A phenylalanine, set in a helix beside methionines and a leucine, marks the chosen site on the target, a bacterial DNA-binding helix-turn-helix protein. The starting design, an 88-residue minibinder, met this surface with its first and third helices. All structures and outcomes described here were computed, not measured.

Target: MTLGDRVKRKREELKLSQEELAEKMGYKSKTSIHKIEQNITDLPLSKVEELSKVLRVSTSYLMGWEEEPKKPIDPIIDEYHLDEYELAEYNKILNMNMLMFNDKELSEEGKEKLEIALKEVFVEELLKRRAAKKK

Starting binder: SSDSLEDKILKVLEVILKGATRLILKAMKSGEDTFDEDDIDEIFESLRDDFKKALKGMSEKDVKRLKKIIKKNKNNLIKFLKEFKKNN

Predicted complex (target, then binder):
């Protein structure tokens, strides 16, 4: 997948038209977004960073350094067969973790430990809810 | 204890993260925007013993850093929950 393909995918996930994304980016028309999505325009890193913020994805994802699977590869999603609502909950707490605990004082190992702790709590609460529904 | 500063920070942040996660999941299930400062204060009250344990053997400089991190994360959680109420 190219950068333009990733931009188009995330724009469509957010239900944004090319014109709406152009407006959020400060472009005068959707033509600039169309060129980006067709990989016709070279983007400076600053514009890739702006896109990542508007589309709510990492710069690494847009650059193709991070894979986003067509199917969920997160073991929790597959192992526990999260439904649409449970997946929305999971994504919300992952987003919280990225926004709150991305502290410069933490090593990458430290950030990983926090993510593991978050996932453990999510699974704990998920199983409690499912057990309560069966009774 | 000879635990590094990062290890002490991580222990404190894990408590905050777990409390915040449970609070968000509860709010999403209920569909109510019933978050208030009492819910947030409860998370940080539960941190009290872990904070006291982390302070043992810390320099004044490191204590100030830990307190700053706790305050920063409390403010971030408040901001996140306010945005959550507006959007959900």
């Amino acid at each position: 997948m190219t950068l333009g393909d990733r931009v188009k995918r995330k724009r469509e996930e957010l239900k944004l038209s090319q014109e709406e994304l152009a407006e959020k980016m400060g472009y005068k028309s959707k033509t600039s977004i169309h060129k980006i999505e067709q990989n016709i325009t070279d983007l400076p890193l600053s514009k890739v960073e702006e896109l990542s913020k508007v589309l709510r994805v990492s710069t690494s994802y847009l650059m193709g350094w991070e894979e986003e699977p067509k199917k969920p590869i997160d073991p929790i999603i597959d192992e526990y067969h999260l439904d649409e609502y449970e997946l929305a909950e999971y994504n919300k707490i992952l987003n919280m973790n990225m926004l709150m605990f991305n502290d410069k004082e933490l090593s990458e190992e430290g950030k990983e430990k926090l993510e593991i702790a978050l996932k453990e709590v999510f699974v704990e609460e998920l199983l409690k809810r499912r057990a309560a529904k069966k009774k | 204890s000879s635990d590094s500063l990062e290890d002490k920070i991580l222990k404190v942040l894990e408590v905050i993260l777990k409390g915040a996660t449970r609070l968000i999941l509860k709010a999403m299930k209920s569909g109510e925007d019933t978050f208030d400062e009492d819910d947030i204060d409860e998370i940080f009250e539960s941190l009290r013993d872990d904070f006291k344990k982390a302070l043992k053997g810390m320099s004044e400089k490191d204590v100030k850093r830990l307190k700053k991190i706790i305050k920063k994360n409390k403010n971030n959680l408040i901001k996140f929950l306010k945005e959550f109420k507006k959007n959900n």

Each trial edited the baseline, meaning the best binder so far. In the first, A20W, predicted recognition of the target was far poorer than the baseline's. The binder's Ala20, in helix 1, had rested against target Met96. Tryptophan met Met100 instead, and helix 3 lost contacts with target Lys92, Phe101 and Asp103, suggesting that the bulky ring pushed the partners apart.

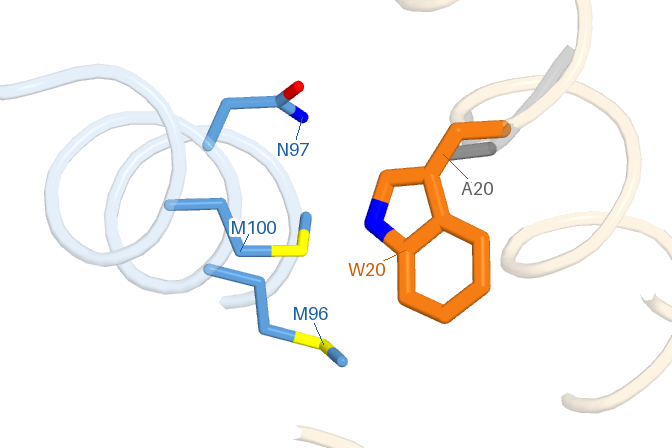
A20W near target Met96 and Met100, with the old side chain gray, the new one orange and target residues blue. The close-ups each come from a single predicted structure, whose polar contacts are dashed; the text goes by what most predictions agree on, which may be fewer bonds.

For A20I/L25G, the modelled interaction was much worse, and no reliable pose emerged. The binder's Leu25, in helix 1, had nestled among target Glu89, Ile93, Phe122 and Glu125. Glycine offers no such packing and destabilizes helices, although the larger residue at position 20 may also have contributed.

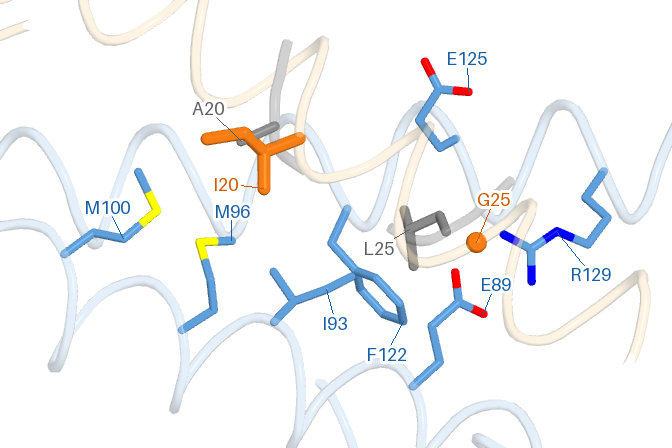
A20I/L25G with target Ile93, Met96 and Phe122.

A20M/R65K seemed to hurt predicted binding. The binder's Met20 still touched target Met96, while Lys65, in helix 3, only grazed target Glu105, with which arginine had formed a salt bridge. Either crowding or the lost ion pair could have been responsible.

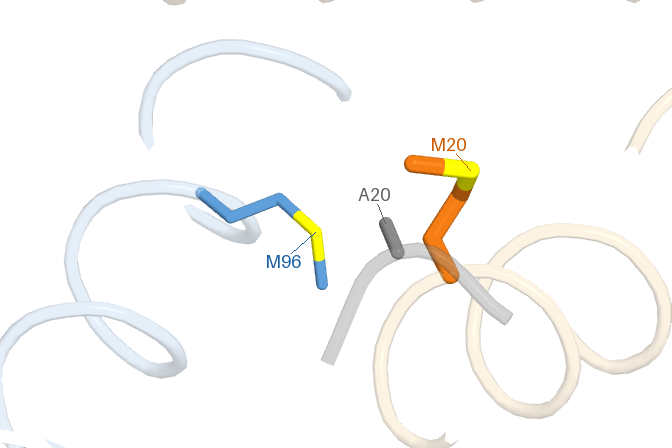
A20M beside target Met96, with the old binder superimposed on the new pose.

Given L13F/E14L, the variant was expected to fall short of the baseline. In helix 1, Phe13 kept leucine's contacts with target Phe101, Leu106 and Leu114, while Leu14 retained target Leu114 but lost Ala117. The aromatic ring may have fitted less comfortably, but the contacts changed too little to settle the cause.

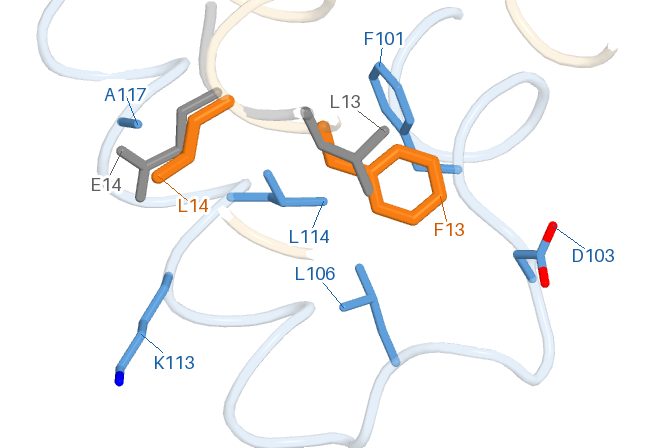
L13F/E14L with target Phe101, Leu106, Leu114 and Ala117.

According to the model, L25K/L77A greatly diminished binding, leaving no dependable pose. Lysine brought a charge to a position facing target Ile93 and Phe122, and alanine shortened the helix 3 side chain that had lain against target Met100. Both plausibly cost hydrophobic packing.

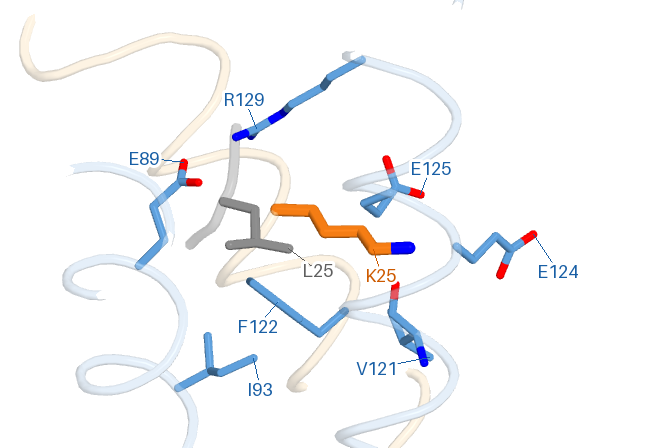
L25K near target Ile93 and Phe122, with the variant superimposed on the earlier pose.

In the L25V/R65E variant, computed recognition was far poorer. The binder's Val25 lost target Ile93 and Phe122 and merely brushed Glu89 and Arg129, so hydrophobicity without leucine's reach appeared insufficient. The binder's Glu65, now carrying the same charge as target Glu105, held no lasting contact and may have added to the loss.

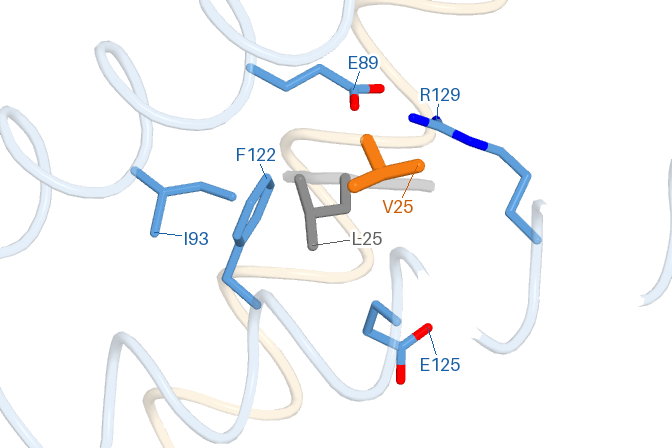
L25V with target Glu89, Ile93, Phe122 and Arg129.

The predicted interaction for E6R was much worse than the baseline's. Early in helix 1, Glu6 had leaned on target Leu106 and hydrogen-bonded to the backbone and side chain of Ser107. Arginine kept none of this, and the binder's Leu10 also left Leu106. The loop apparently needed a hydrogen-bond acceptor, a role arginine's side chain cannot fill.

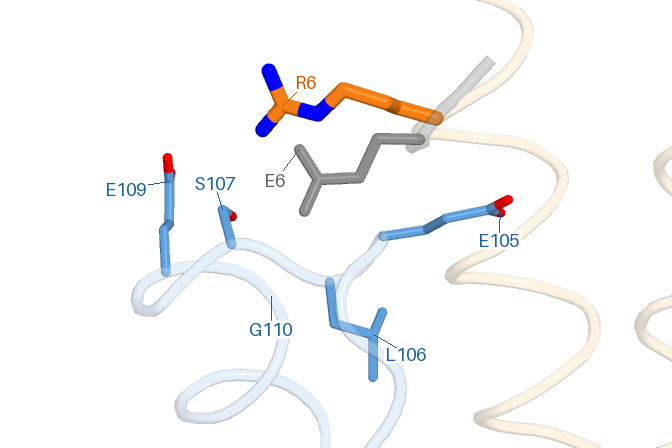
E6R beside target Leu106 and Ser107.

R65K alone seemed not to matter for predicted binding, and the baseline was retained. Lysine made no persistent contact, so the salt bridge to target Glu105 looked dispensable. By inference, A20M accounted for the earlier decline with A20M/R65K.

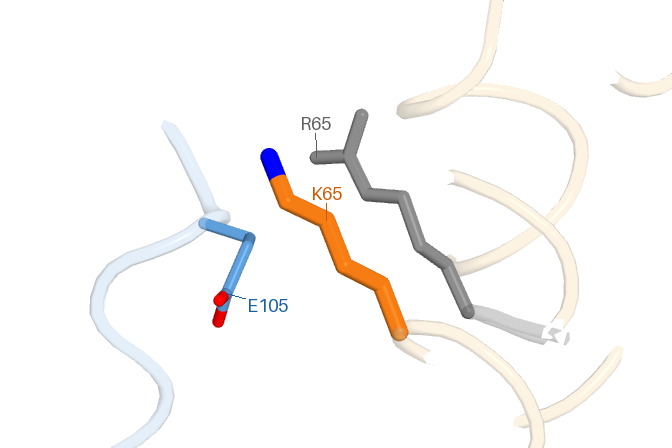
R65K near target Glu105.

With L10E/R22L, binding was expected to fall below the baseline. In helix 1, Glu10 gained a salt bridge to target Lys113 but gave up leucine's packing on Leu106 and Leu114. The binder's Leu22 kept target Val121 but lost arginine's salt bridges to Glu124 and Glu125. The new ion pair apparently did not repay these losses.

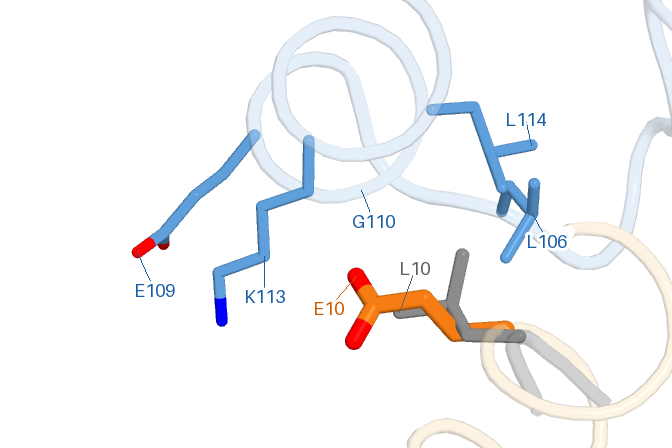
L10E with target Leu106, Gly110, Lys113 and Leu114.

The model indicated that R22A likely diminished binding. Alanine reached none of target Val121, Glu124 or Glu125, and the binder's Lys29 slipped off target Arg129. Arginine probably suited this spot because its stem could lie on the valine while its charged tip paired with the glutamates.

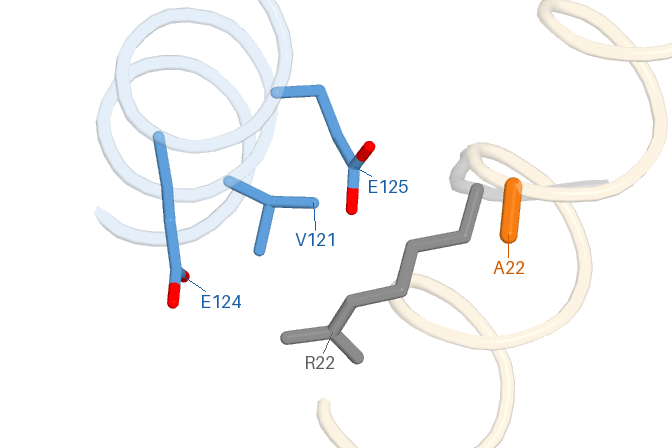
R22A with target Val121, Glu124 and Glu125.

For A20I/R65V, predicted recognition was far poorer. The binder's Ile20 touched target Met96 and Met100, yet contacts with target Val121 and Lys92 disappeared elsewhere, and Val65 stayed clear of the target. Since the salt bridge at 65 had seemed expendable, crowding at 20 was the likelier cause, though valine's effect was not isolated.

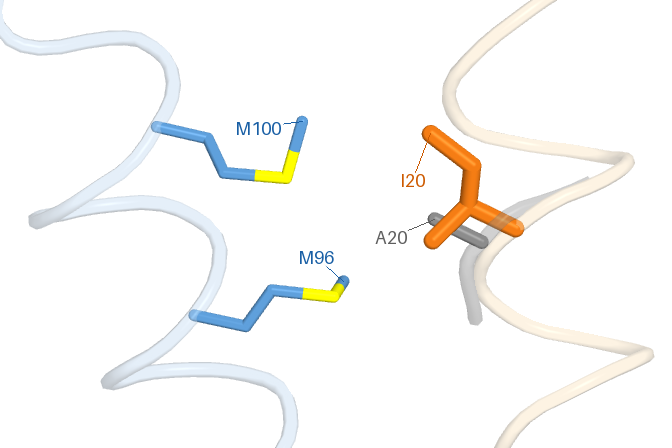
A20I beside target Met96 and Met100.

The computed interaction for E6A/L13I was much worse, with no trustworthy pose. Alanine could not reproduce the hydrogen bonds to target Ser107, and isoleucine branches closer to the backbone than the leucine that had fitted against target Phe101, Leu106 and Leu114. Their contributions could not be separated.

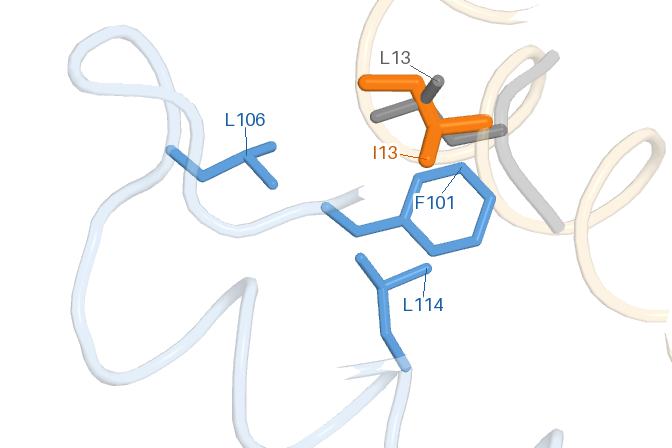
L13I with target Phe101, Leu106 and Leu114.

T21E seemed to hurt predicted binding severely, and the model found no convincing pose. The binder's Thr21, midway along helix 1, had sat against target Ile93 and Val121. A longer, charged side chain would probably be both cramped and poorly solvated there.

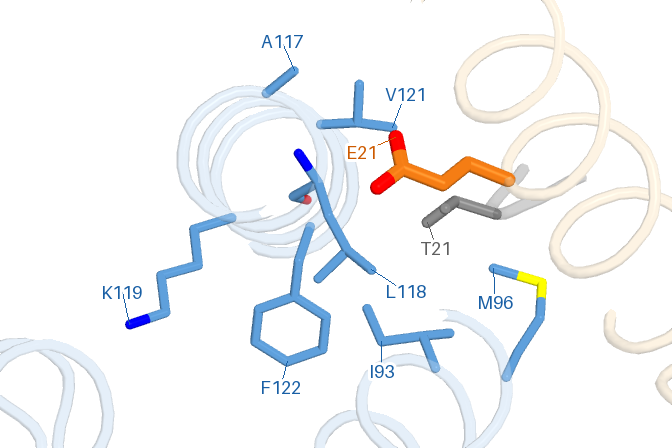
T21E near target Ile93, Leu118 and Val121, with the variant superimposed on the earlier pose.

Given E6L/M28K, the variant was expected to fall far short of the baseline, and its placement was uncertain. Leucine removed the hydrogen-bonding group facing target Ser107. Late in helix 1, lysine replaced a methionine that had lain against target Glu89 and Lys92, possibly introducing repulsion from the latter.

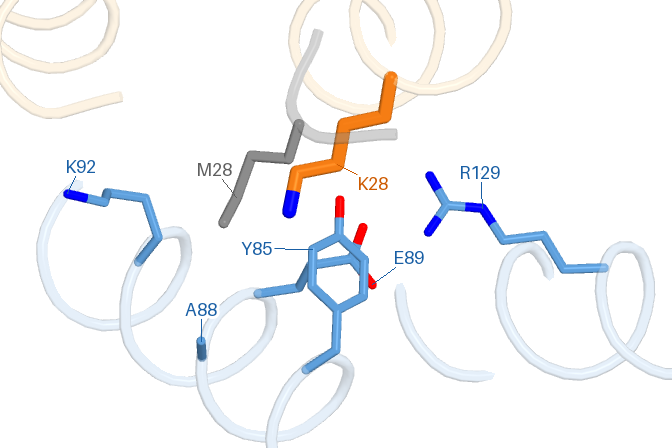
M28K near target Tyr85, Glu89 and Lys92, with the variant superimposed on the earlier pose.

By the model's account, M28E/F80W likely weakened binding. The binder's Glu28 formed a salt bridge with target Lys92 but sat near the like-charged Glu89, and the backbone hydrogen bonds to target Tyr85 were lost. In helix 3, Trp80 kept phenylalanine's contacts with target Lys92, Met96 and Leu99 and added a hydrogen bond to Asn95. These gains apparently did not offset the disruption.

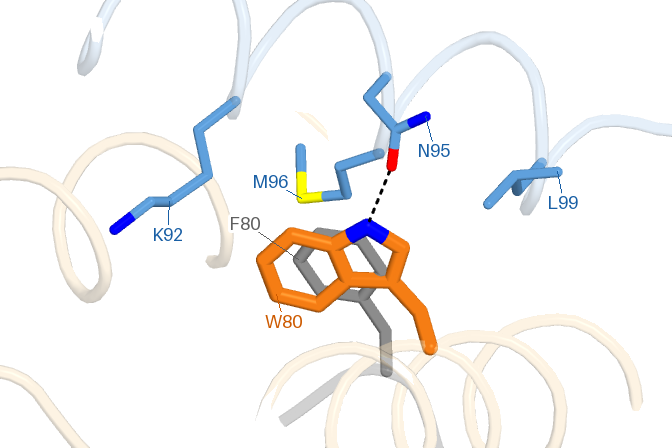
F80W with target Lys92, Asn95, Met96 and Leu99.

In the K26E/M28K variant, modelled recognition was far poorer. The binder's Lys26 had only skimmed target Arg129, and glutamate found no stable partner. The binder's Lys28 approached the positive target Lys92, and the backbone hydrogen bonds to Tyr85 again vanished. Between an acid and a base, neutral methionine may have suited better than either charge, although position 28 was never edited alone.

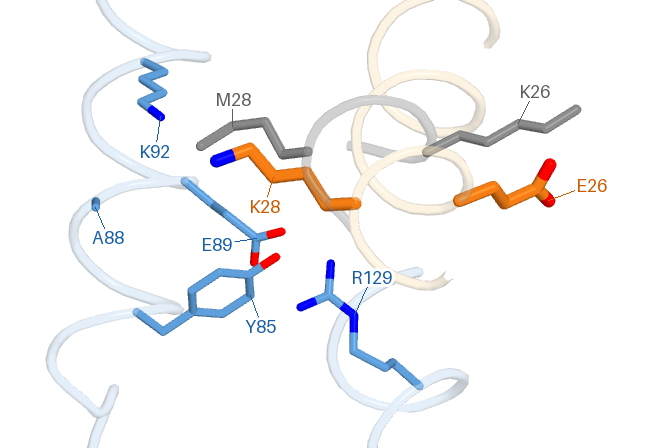
K26E/M28K with target Tyr85, Glu89, Lys92 and Arg129.

The predicted interaction for E14I/N73V was better, and this variant became the baseline. The binder's Ile14 kept target Ala117 but no longer touched Leu114, while Val73, in helix 3, preserved asparagine's contact with target Phe101. The binder's Asp7 gained a salt bridge to target Lys113, and other packing shifted. Placing nonpolar groups against nonpolar partners plausibly helped, but neither edit could be credited alone.

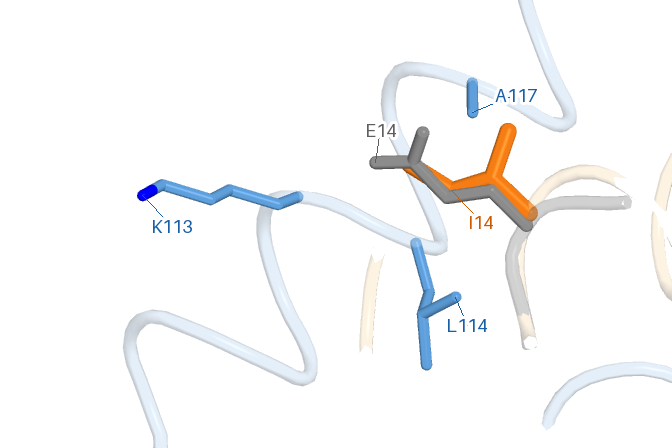
E14I with target Lys113, Leu114 and Ala117.

L47A, made on this new baseline, seemed to help predicted binding and was also kept. Position 47, in helix 2, had no sustained target contact before or after. Elsewhere, the binder's Arg65 gained a hydrogen bond to the backbone of target Glu105, and its Leu17 lost target Ala117. The contacts did not explain the gain; a small adjustment of the binder's helices was one possibility.

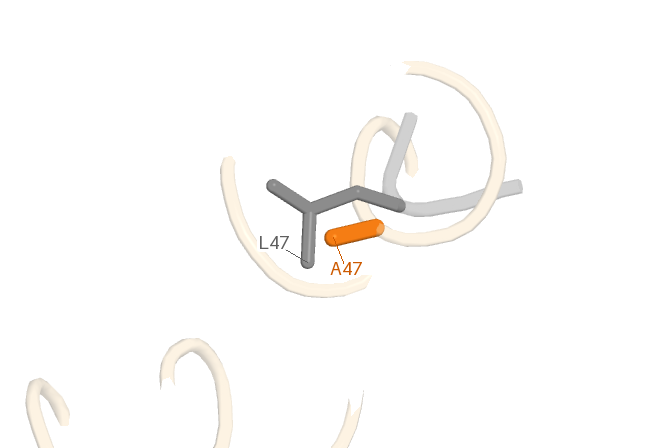
L47A, with no target residue close enough to be drawn.

The best design overall carried E14I/L47A/N73V. It was predicted to bind better than the starting design, and its interface was modelled with confidence.

Final binder: SSDSLEDKILKVLIVILKGATRLILKAMKSGEDTFDEDDIDEIFESARDDFKKALKGMSEKDVKRLKKIIKKVKNNLIKFLKEFKKNN

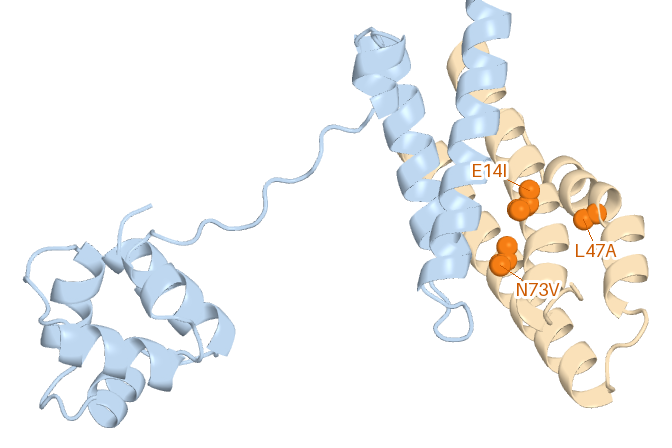
The final complex, with the target pale blue, the binder pale orange and side chains that differ from the start as orange spheres.

The predictions favored a binder that laid nonpolar side chains along the target's hydrophobic surface. Its Leu10, Leu13 and Leu17 covered the region around target Phe101 and Leu114, Leu25 reached Ile93 and Phe122, and Leu77 and Phe80 lay along the target's Met96 to Met100 stretch. Isoleucine at 14 and valine at 73 were favored as a pair, and alanine at 47 helped from outside the interface. The middle of helix 1 appeared to need small, uncharged residues, Ala20 and Thr21.

Toward the edges, the predictions favored binder Glu6 as an acceptor for target Ser107, Arg22 opposite target Glu124 and Glu125, and neutral Met28 between target Glu89 and Lys92, whereas position 65 tolerated lysine. They argued against bulk at 20, charge at 21 and loss of the acceptor at 6 and, less firmly because the edits came in pairs, against shortening Leu25 or placing charges at 10, 25 or 28.